# Nanobody mutations against a PTS lactose/cellobiose transporter subunit IIA

The target was PTS lactose/cellobiose transporter subunit IIA from Erysipelotrichaceae.

Target sequence: MNKEECQLIACSVIANAGSAYDCFISAVKEADKGAFEAAENLMKNGDEYLLNAHRAQTDLLNAEMRGEEIPIGILMVHAQDHFMHAMTYKQSAADLIRLYKKMEGVKE

Starting nanobody, numbered sequentially along the chain: QVQLVESGGGLVQPRGSLRLSCAASGFTDDIYVMSWYRQAPGKEREMVSTIEAKDGFTNYSDSVKGRFTISRDNAKNTVYLHMNSLKPEDTAVYYCNAYDPRNNPWGQGTQVTVSS

In silico complex, binder last:
Amino acid sequence: MNKEECQLIACSVIANAGSAYDCFISAVKEADKGAFEAAENLMKNGDEYLLNAHRAQTDLLNAEMRGEEIPIGILMVHAQDHFMHAMTYKQSAADLIRLYKKMEGVKE
Amino acid sequence: QVQLVESGGGLVQPRGSLRLSCAASGFTDDIYVMSWYRQAPGKEREMVSTIEAKDGFTNYSDSVKGRFTISRDNAKNTVYLHMNSLKPEDTAVYYCNAYDPRNNPWGQGTQVTVSS
Repeated sequence: MNKEECQLIACSVIANAGSAYDCFISAVKEADKGAFEAAENLMKNGDEYLLNAHRAQTDLLNAEMRGEEIPIGILMVHAQDHFMHAMTYKQSAADLIRLYKKMEGVKE
Repeated sequence: QVQLVESGGGLVQPRGSLRLSCAASGFTDDIYVMSWYRQAPGKEREMVSTIEAKDGFTNYSDSVKGRFTISRDNAKNTVYLHMNSLKPEDTAVYYCNAYDPRNNPWGQGTQVTVSS
């Protein structure tokens, strides 16, 4: 894998993680308004973006395990921070939505 | 429908300056990362700089650090490369690249020539 390919993958991870994070933020805002169906749809959309980012990471890991050299730079390290940030916030968003449902008396 | 159009290239003398622009159109709500790459004749394309839309994070190749500055106007979906202290080694076609989660388009390139 050449350096450019690695850089493009890193930027794809950043973009997909960013889109996922934005979906989760919006989901919490919709739940705050009581729009729980919209919130659930946004959580699903965010999951789709996270899956795309995770798939790119898995492809890199598999290539390295096959003995390919992966030219990792600072941009890839930074991309992982974005991915982990979105993954972590997903759980918080789900908990907040659950809390908003309880506050409005919505059954699970 | 997603397009990137570079402009601002030209012929410049050593130690001169140029400002490249890349206008993005047809993207959905947000462009998360925009980058400049360059390719000199007979060489591999290399990343010059990248910028994140939301946090303003920037990164530069060692060859341009301290001389080039990337910036972005989110209102216009435009990224700039301010190039100072230009050297003959900076002669290349400069390409803009942007990251939509589903698309990774490239611009057509703009030529920068630094006279030897």

All structures and changes in binding described here were computed, and none was checked by experiment.

## The CDR3 and CDR2 loops

The first variant changed the nanobody's proline 101 to aspartate, which was predicted to weaken binding greatly. In CDR3, Pro101 had rested against the target's Ala15, Asn16 and Tyr49, whereas the variant could not be placed on the target with confidence. Proline restricts the backbone and offers a compact nonpolar ring, so its replacement may have cost both loop shape and packing.

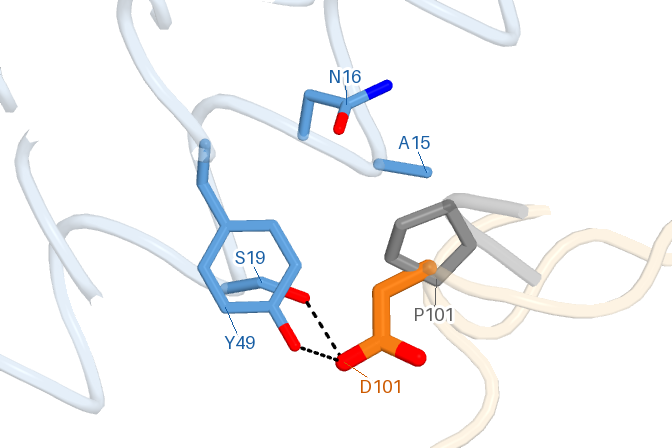
Proline 101 to aspartate near the target's Ala15, Asn16, Ser19 and Tyr49, with the old side chain gray, the new one orange and target residues blue. Here and below, any dashes link polar atoms that lie close in one sampled model; a bond that most other predictions lack is treated as absent in the text.

Mutating phenylalanine 57 to tyrosine in CDR2 had a positive predicted effect. Both rings lay against the target's His78, so the contacts did not explain the gain. The added hydroxyl may have suited a partly exposed position. This variant became the parent sequence, the design against which further mutations were compared.

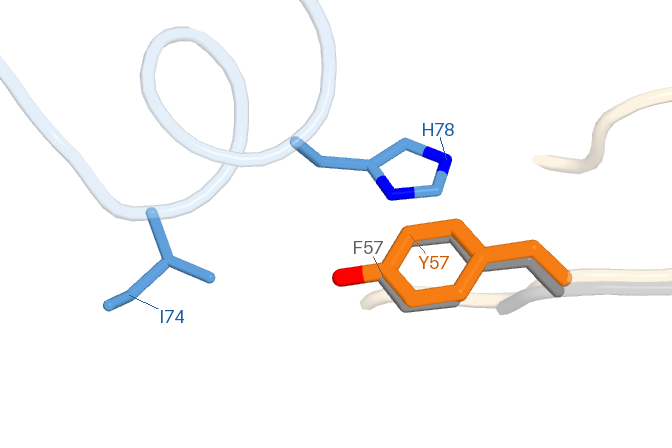
Phenylalanine 57 to tyrosine, with the target's Ile74 and His78.

Asparagine 97 to aspartate, at the base of CDR3, was predicted to weaken binding severely. Asn97 had only grazed the target's Leu8, yet no reliable binding arrangement emerged for the variant. The two side chains are almost the same size, which suggests that a negative charge was poorly tolerated beside a hydrophobic residue.

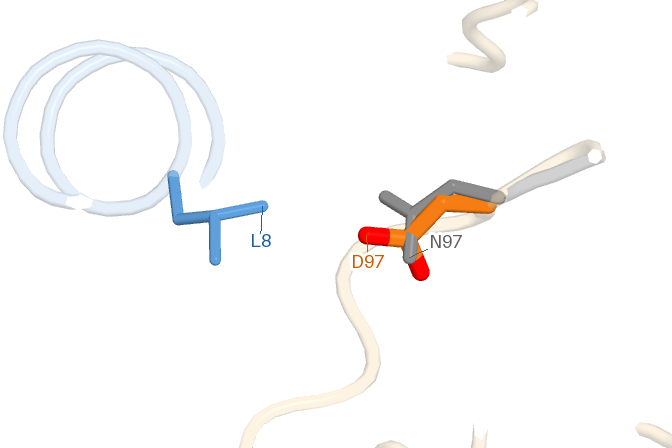
Asparagine 97 to aspartate, overlaid on the earlier design's pose beside the target's Leu8.

The predicted effect of asparagine 104 to glycine was also strongly negative. This CDR3 residue had likewise made only marginal contact with the target's Leu8, and without it the nanobody's placement became uncertain. So small a contact hardly accounted for the loss, but glycine's flexibility may have loosened the loop.

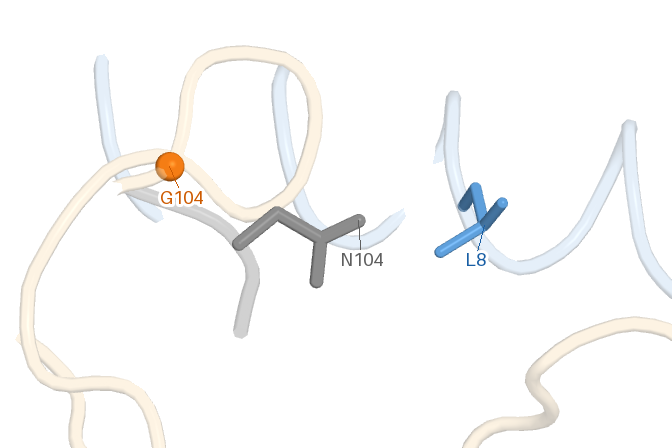
Asparagine 104 to glycine, with the target's Leu8.

Changing lysine 54 to tyrosine in CDR2 was predicted to weaken binding. Lys54 had formed a salt bridge with the target's Asp22, and the variant had no dependable pose. Tyrosine removed a charge and added a bulky ring at once, so this variant alone could not show which mattered.

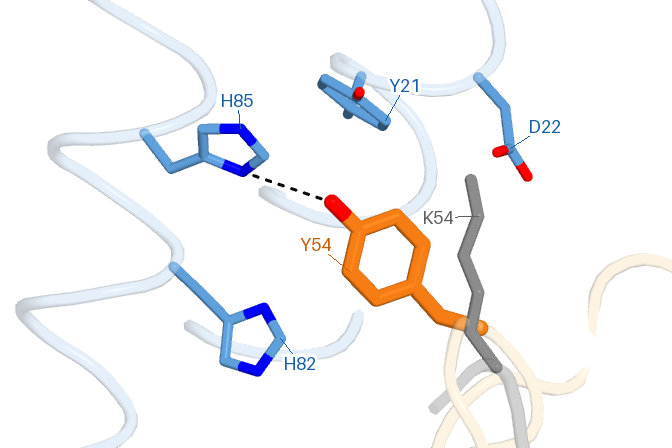
Lysine 54 to tyrosine, with the target's Tyr21, Asp22, His82 and His85.

Threonine 50 to lysine, also in CDR2, had a large negative predicted effect. The short threonine had just brushed the target's Leu75, and with lysine the complex could not be modelled confidently. A long, charged side chain probably found too little room or water there. The parent sequence still carried Tyr57 as its only mutation.

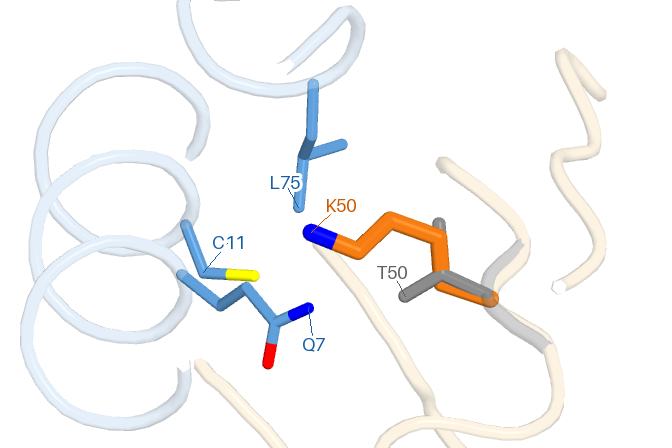
Threonine 50 to lysine, superimposed on the earlier design's pose near the target's Gln7, Cys11 and Leu75.

## The helical face from Leu8 to Asp22

Tyrosine 99 to phenylalanine in CDR3 was predicted to strengthen binding. In the parent sequence, Tyr99 had packed against the target's Cys11 and Ser12; Phe99 kept both and also reached Leu8. Nearby, the nanobody's Pro101 traded its packing on the target's Ala15 and Asn16 for contact with Ser19 and a backbone hydrogen bond to Asn16. Removing the hydroxyl plausibly let the ring settle onto a largely nonpolar patch, shifting the loop with it. Phe99 joined Tyr57 in the parent sequence.

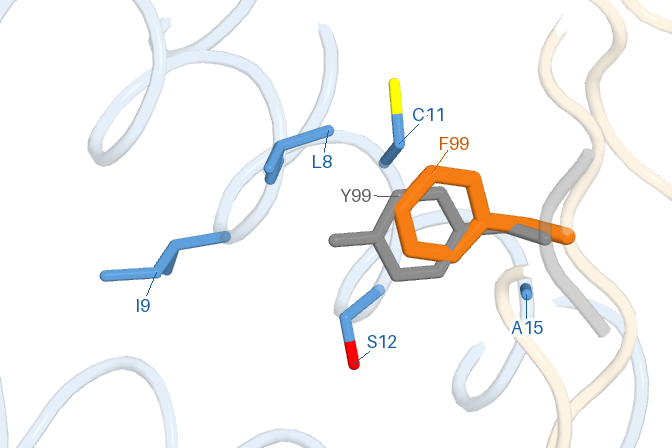
Tyrosine 99 to phenylalanine, with the target's Leu8, Ile9, Cys11, Ser12 and Ala15.

In CDR1, tyrosine 32 to arginine had a positive predicted effect. Tyr32 had lain across the target's Ala15, Gly18 and Ser19 while hydrogen bonding to Asp22. Arg32 covered the same three residues, added a hydrogen bond to Ser19 and formed a salt bridge with Asp22. Arginine appeared well matched to this stretch, since its carbon chain can lie over small residues while its charged tip meets an acid. It was carried forward as well.

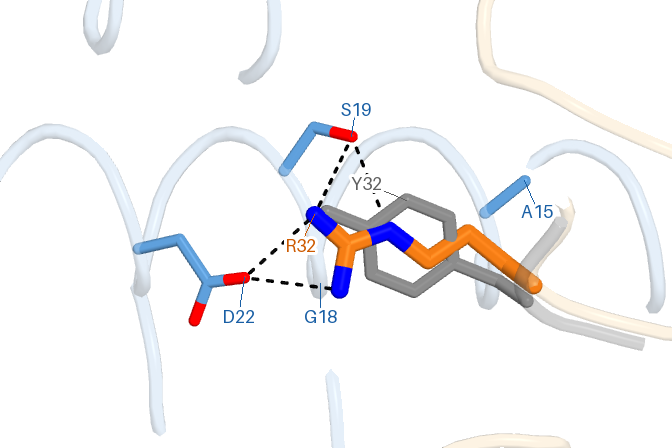
Tyrosine 32 to arginine, with the target's Ala15, Gly18, Ser19 and Asp22.

Replacing proline 101 with glycine was predicted to weaken binding sharply. The backbone hydrogen bond to the target's Asn16 survived, and the nanobody's Phe99 picked up contact with the target's Ala15, but the packing against Tyr49 vanished. Keeping that hydrogen bond was apparently not enough once the ring and its rigidity were gone.

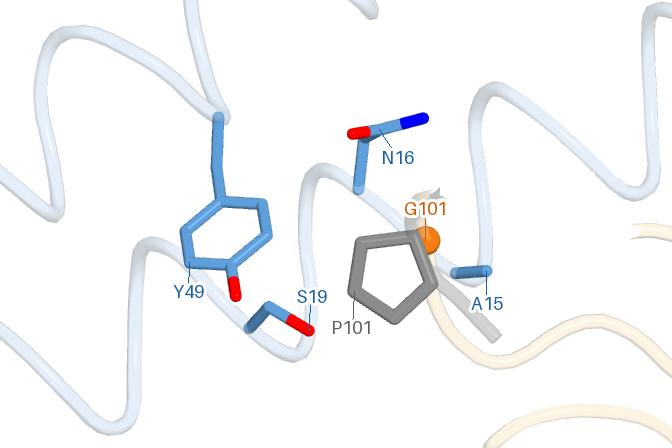
Proline 101 to glycine, with the target's Ala15, Asn16, Ser19 and Tyr49.

For proline 101 to glutamine, the predicted effect was negative, though less severe. Gln101 packed against the target's Ala15, Asn16 and Tyr49 but lacked the backbone hydrogen bond. The variant fell short even though the nanobody's Asp30 no longer sat close to the like-charged Asp22 of the target. Together, the aspartate, glycine and glutamine variants suggested that proline supplied a loop shape that other side chains could not reproduce.

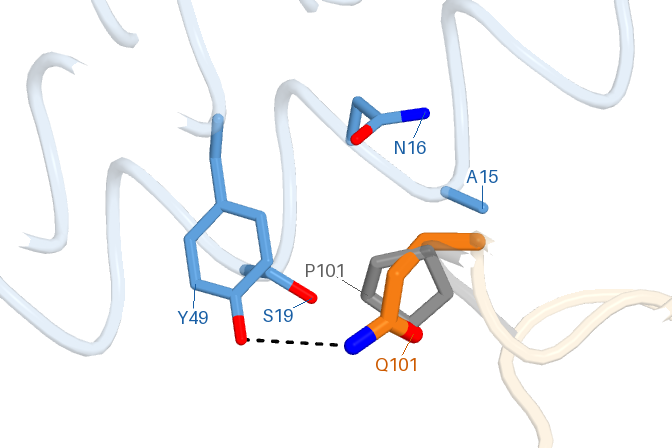
Proline 101 to glutamine, with the target's Ala15, Asn16, Ser19 and Tyr49.

## Around Asp22, His78 and His82

Lysine 54 to proline left predicted binding essentially unchanged. The salt bridge to the target's Asp22 disappeared, and Pro54 made no consistent contact in its place. The nanobody's Glu52 also stopped packing against the target's His82. The lysine therefore seemed dispensable here, perhaps because Arg32 now paired with Asp22. The earlier loss with tyrosine could have reflected either its bulk or the absence of Arg32 at that stage. The parent sequence kept Lys54.

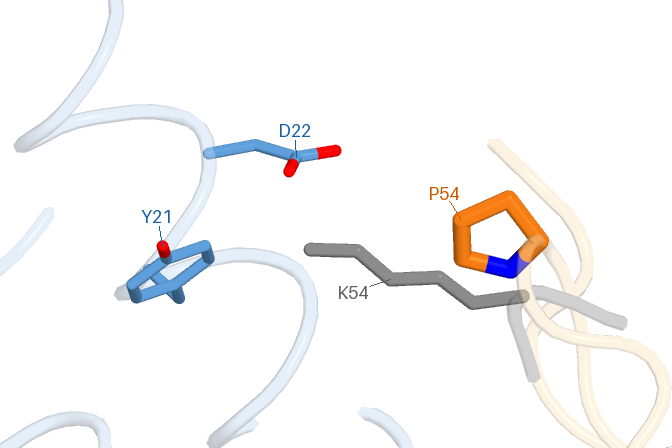
Lysine 54 to proline, with the target's Tyr21 and Asp22.

A large negative effect was predicted for glutamate 52 to tryptophan. From CDR2, Glu52 had packed against the target's Ile14, His78 and His82 and hydrogen bonded to both histidines. The tryptophan variant gave no trustworthy complex. Its large ring could not mimic a carboxylate engaging two partners and may also have crowded the site.

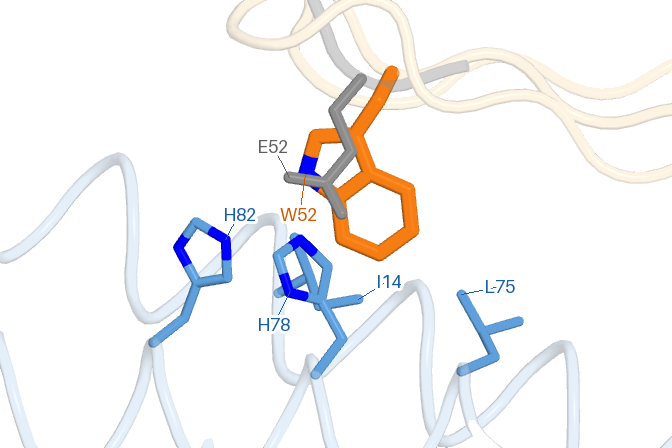
Glutamate 52 to tryptophan, with the target's Ile14, Leu75, His78 and His82.

## The patch at Leu8, Cys11 and Ser12

Phenylalanine 99 to leucine was predicted to weaken binding substantially. Leu99 still touched the target's Cys11 and Ser12 but no longer reached Leu8, and the backbone hydrogen bond from the nanobody's Pro101 to the target's Asn16 was lost. These were two of the contacts gained when phenylalanine replaced tyrosine. Hydrophobicity alone thus seemed insufficient: the patch appeared to favor a broad, flat ring without a polar tip.

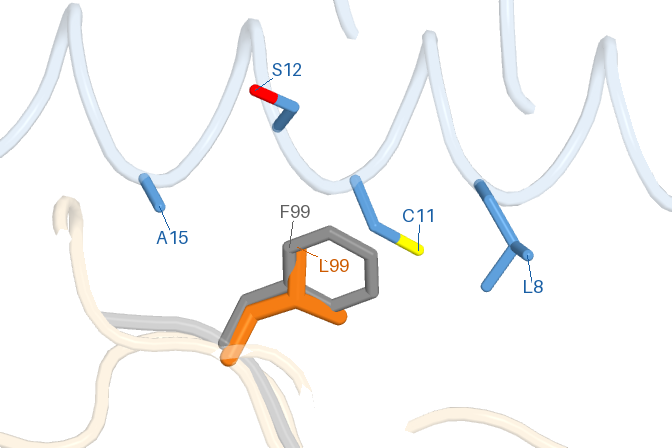
Phenylalanine 99 to leucine, with the target's Leu8, Cys11, Ser12 and Ala15.

## CDR1 and CDR2 near Tyr49 and the histidines

With aspartate 55 mutated to leucine, the predicted effect was strongly negative. Asp55 had made only fleeting contact with the target's His82, but the variant's position on the target was left unresolved. The contacts gave little explanation. Aspartate often stabilizes tight turns, and it may have done so in CDR2.

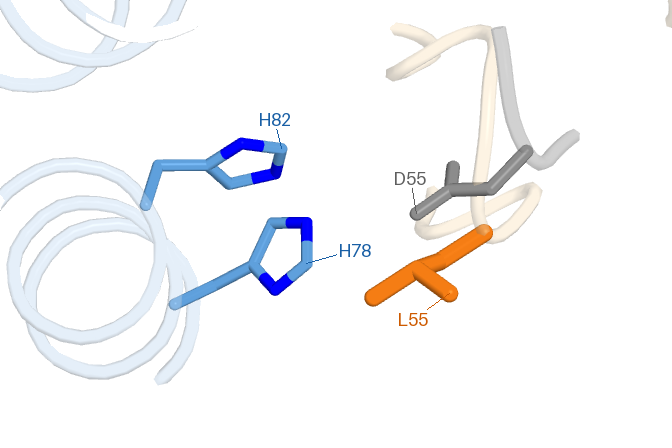
Aspartate 55 to leucine, with the target's His78 and His82.

Aspartate 29 to isoleucine in CDR1 was likewise predicted to weaken binding greatly. Asp29 had scarcely reached the target's Tyr49, and no convincing pose was found for the variant. Again, direct contact could not account for the size of the effect. A branched, hydrophobic residue may have disturbed the loop that presented Arg32.

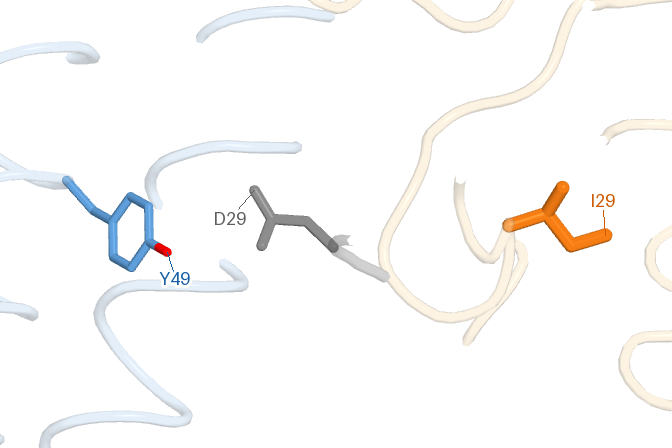
Aspartate 29 to isoleucine, laid over the earlier design's pose beside the target's Tyr49.

Tyrosine 57 to lysine made no appreciable difference to predicted binding. Lys57 leaned on the target's His78 as the tyrosine had, so an aromatic ring did not appear essential. Tyrosine and lysine both combine a nonpolar body with a polar end, which phenylalanine lacks, consistent with a partly exposed site. Tyr57 stayed in the parent sequence.

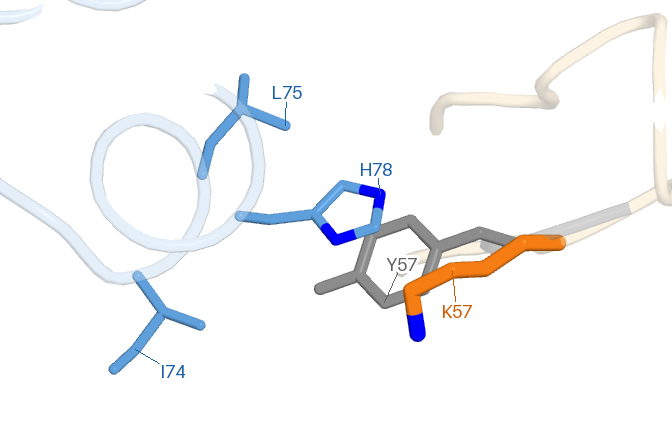
Tyrosine 57 to lysine, with the target's Ile74, Leu75 and His78.

Mutating glutamate 52 to leucine was predicted to weaken binding drastically. Leucine is much closer to glutamate in size than tryptophan is, yet this variant also lacked a well-defined binding mode. Since neither replacement could accept hydrogen bonds from the target's His78 and His82, the loss of those polar interactions was a likelier common cause than bulk.

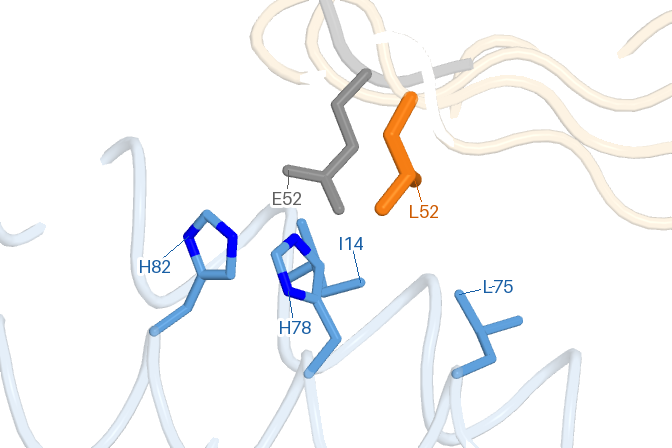
Glutamate 52 to leucine, with the target's Ile14, Leu75, His78 and His82.

## What the target favors

The best design carried three mutations: phenylalanine 57 to tyrosine, tyrosine 99 to phenylalanine and tyrosine 32 to arginine. It was predicted to bind far more strongly than the starting nanobody, with moderate confidence in the modelled interface.

Final sequence: QVQLVESGGGLVQPRGSLRLSCAASGFTDDIRVMSWYRQAPGKEREMVSTIEAKDGYTNYSDSVKGRFTISRDNAKNTVYLHMNSLKPEDTAVYYCNAFDPRNNPWGQGTQVTVSS

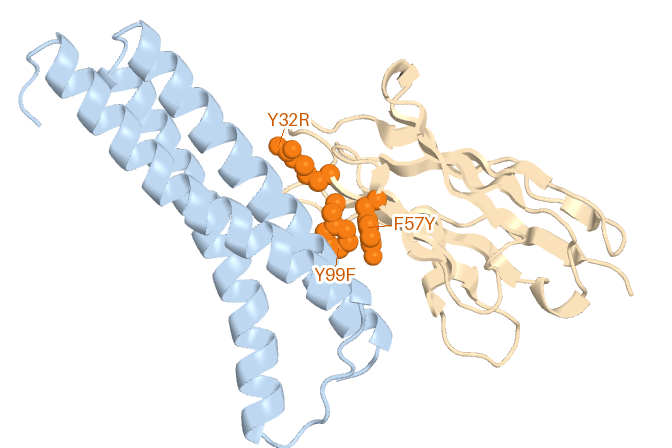
The whole final complex, with the target pale blue, the nanobody pale orange and the side chains that differ from the start as orange spheres.

The predictions favored a nanobody that matched the changing chemistry along the target's helices. Position 99 called for a nonpolar aromatic ring over Leu8, Cys11 and Ser12, and position 101 for proline beside Asn16 and Tyr49. Arginine at 32 spanned Ala15, Gly18 and Ser19 to pair with Asp22, while glutamate at 52 hydrogen bonded to His78 and His82. Position 57 was more permissive, accepting tyrosine or lysine against His78, and Lys54 could give way to proline in a design carrying Arg32.

Other nanobody residues contributed contacts but were never varied. Val33 packed on the target's Cys11 and Ile14, Met47 on Gln7 and Leu75, Tyr37 on Glu4, and Trp106 on Glu4 and Leu8, while Arg45 formed a salt bridge with Glu4.

The predictions argued against hydrophobic replacements for the nanobody's Glu52, Asp29 or Asp55, a smaller aliphatic side chain at 99, aspartate at 97, lysine at 50, tyrosine at 54, glycine at 104 and each replacement tried for Pro101. Several of these positions hardly contacted the target, so sparse contact was a poor guide to whether a residue could safely be changed.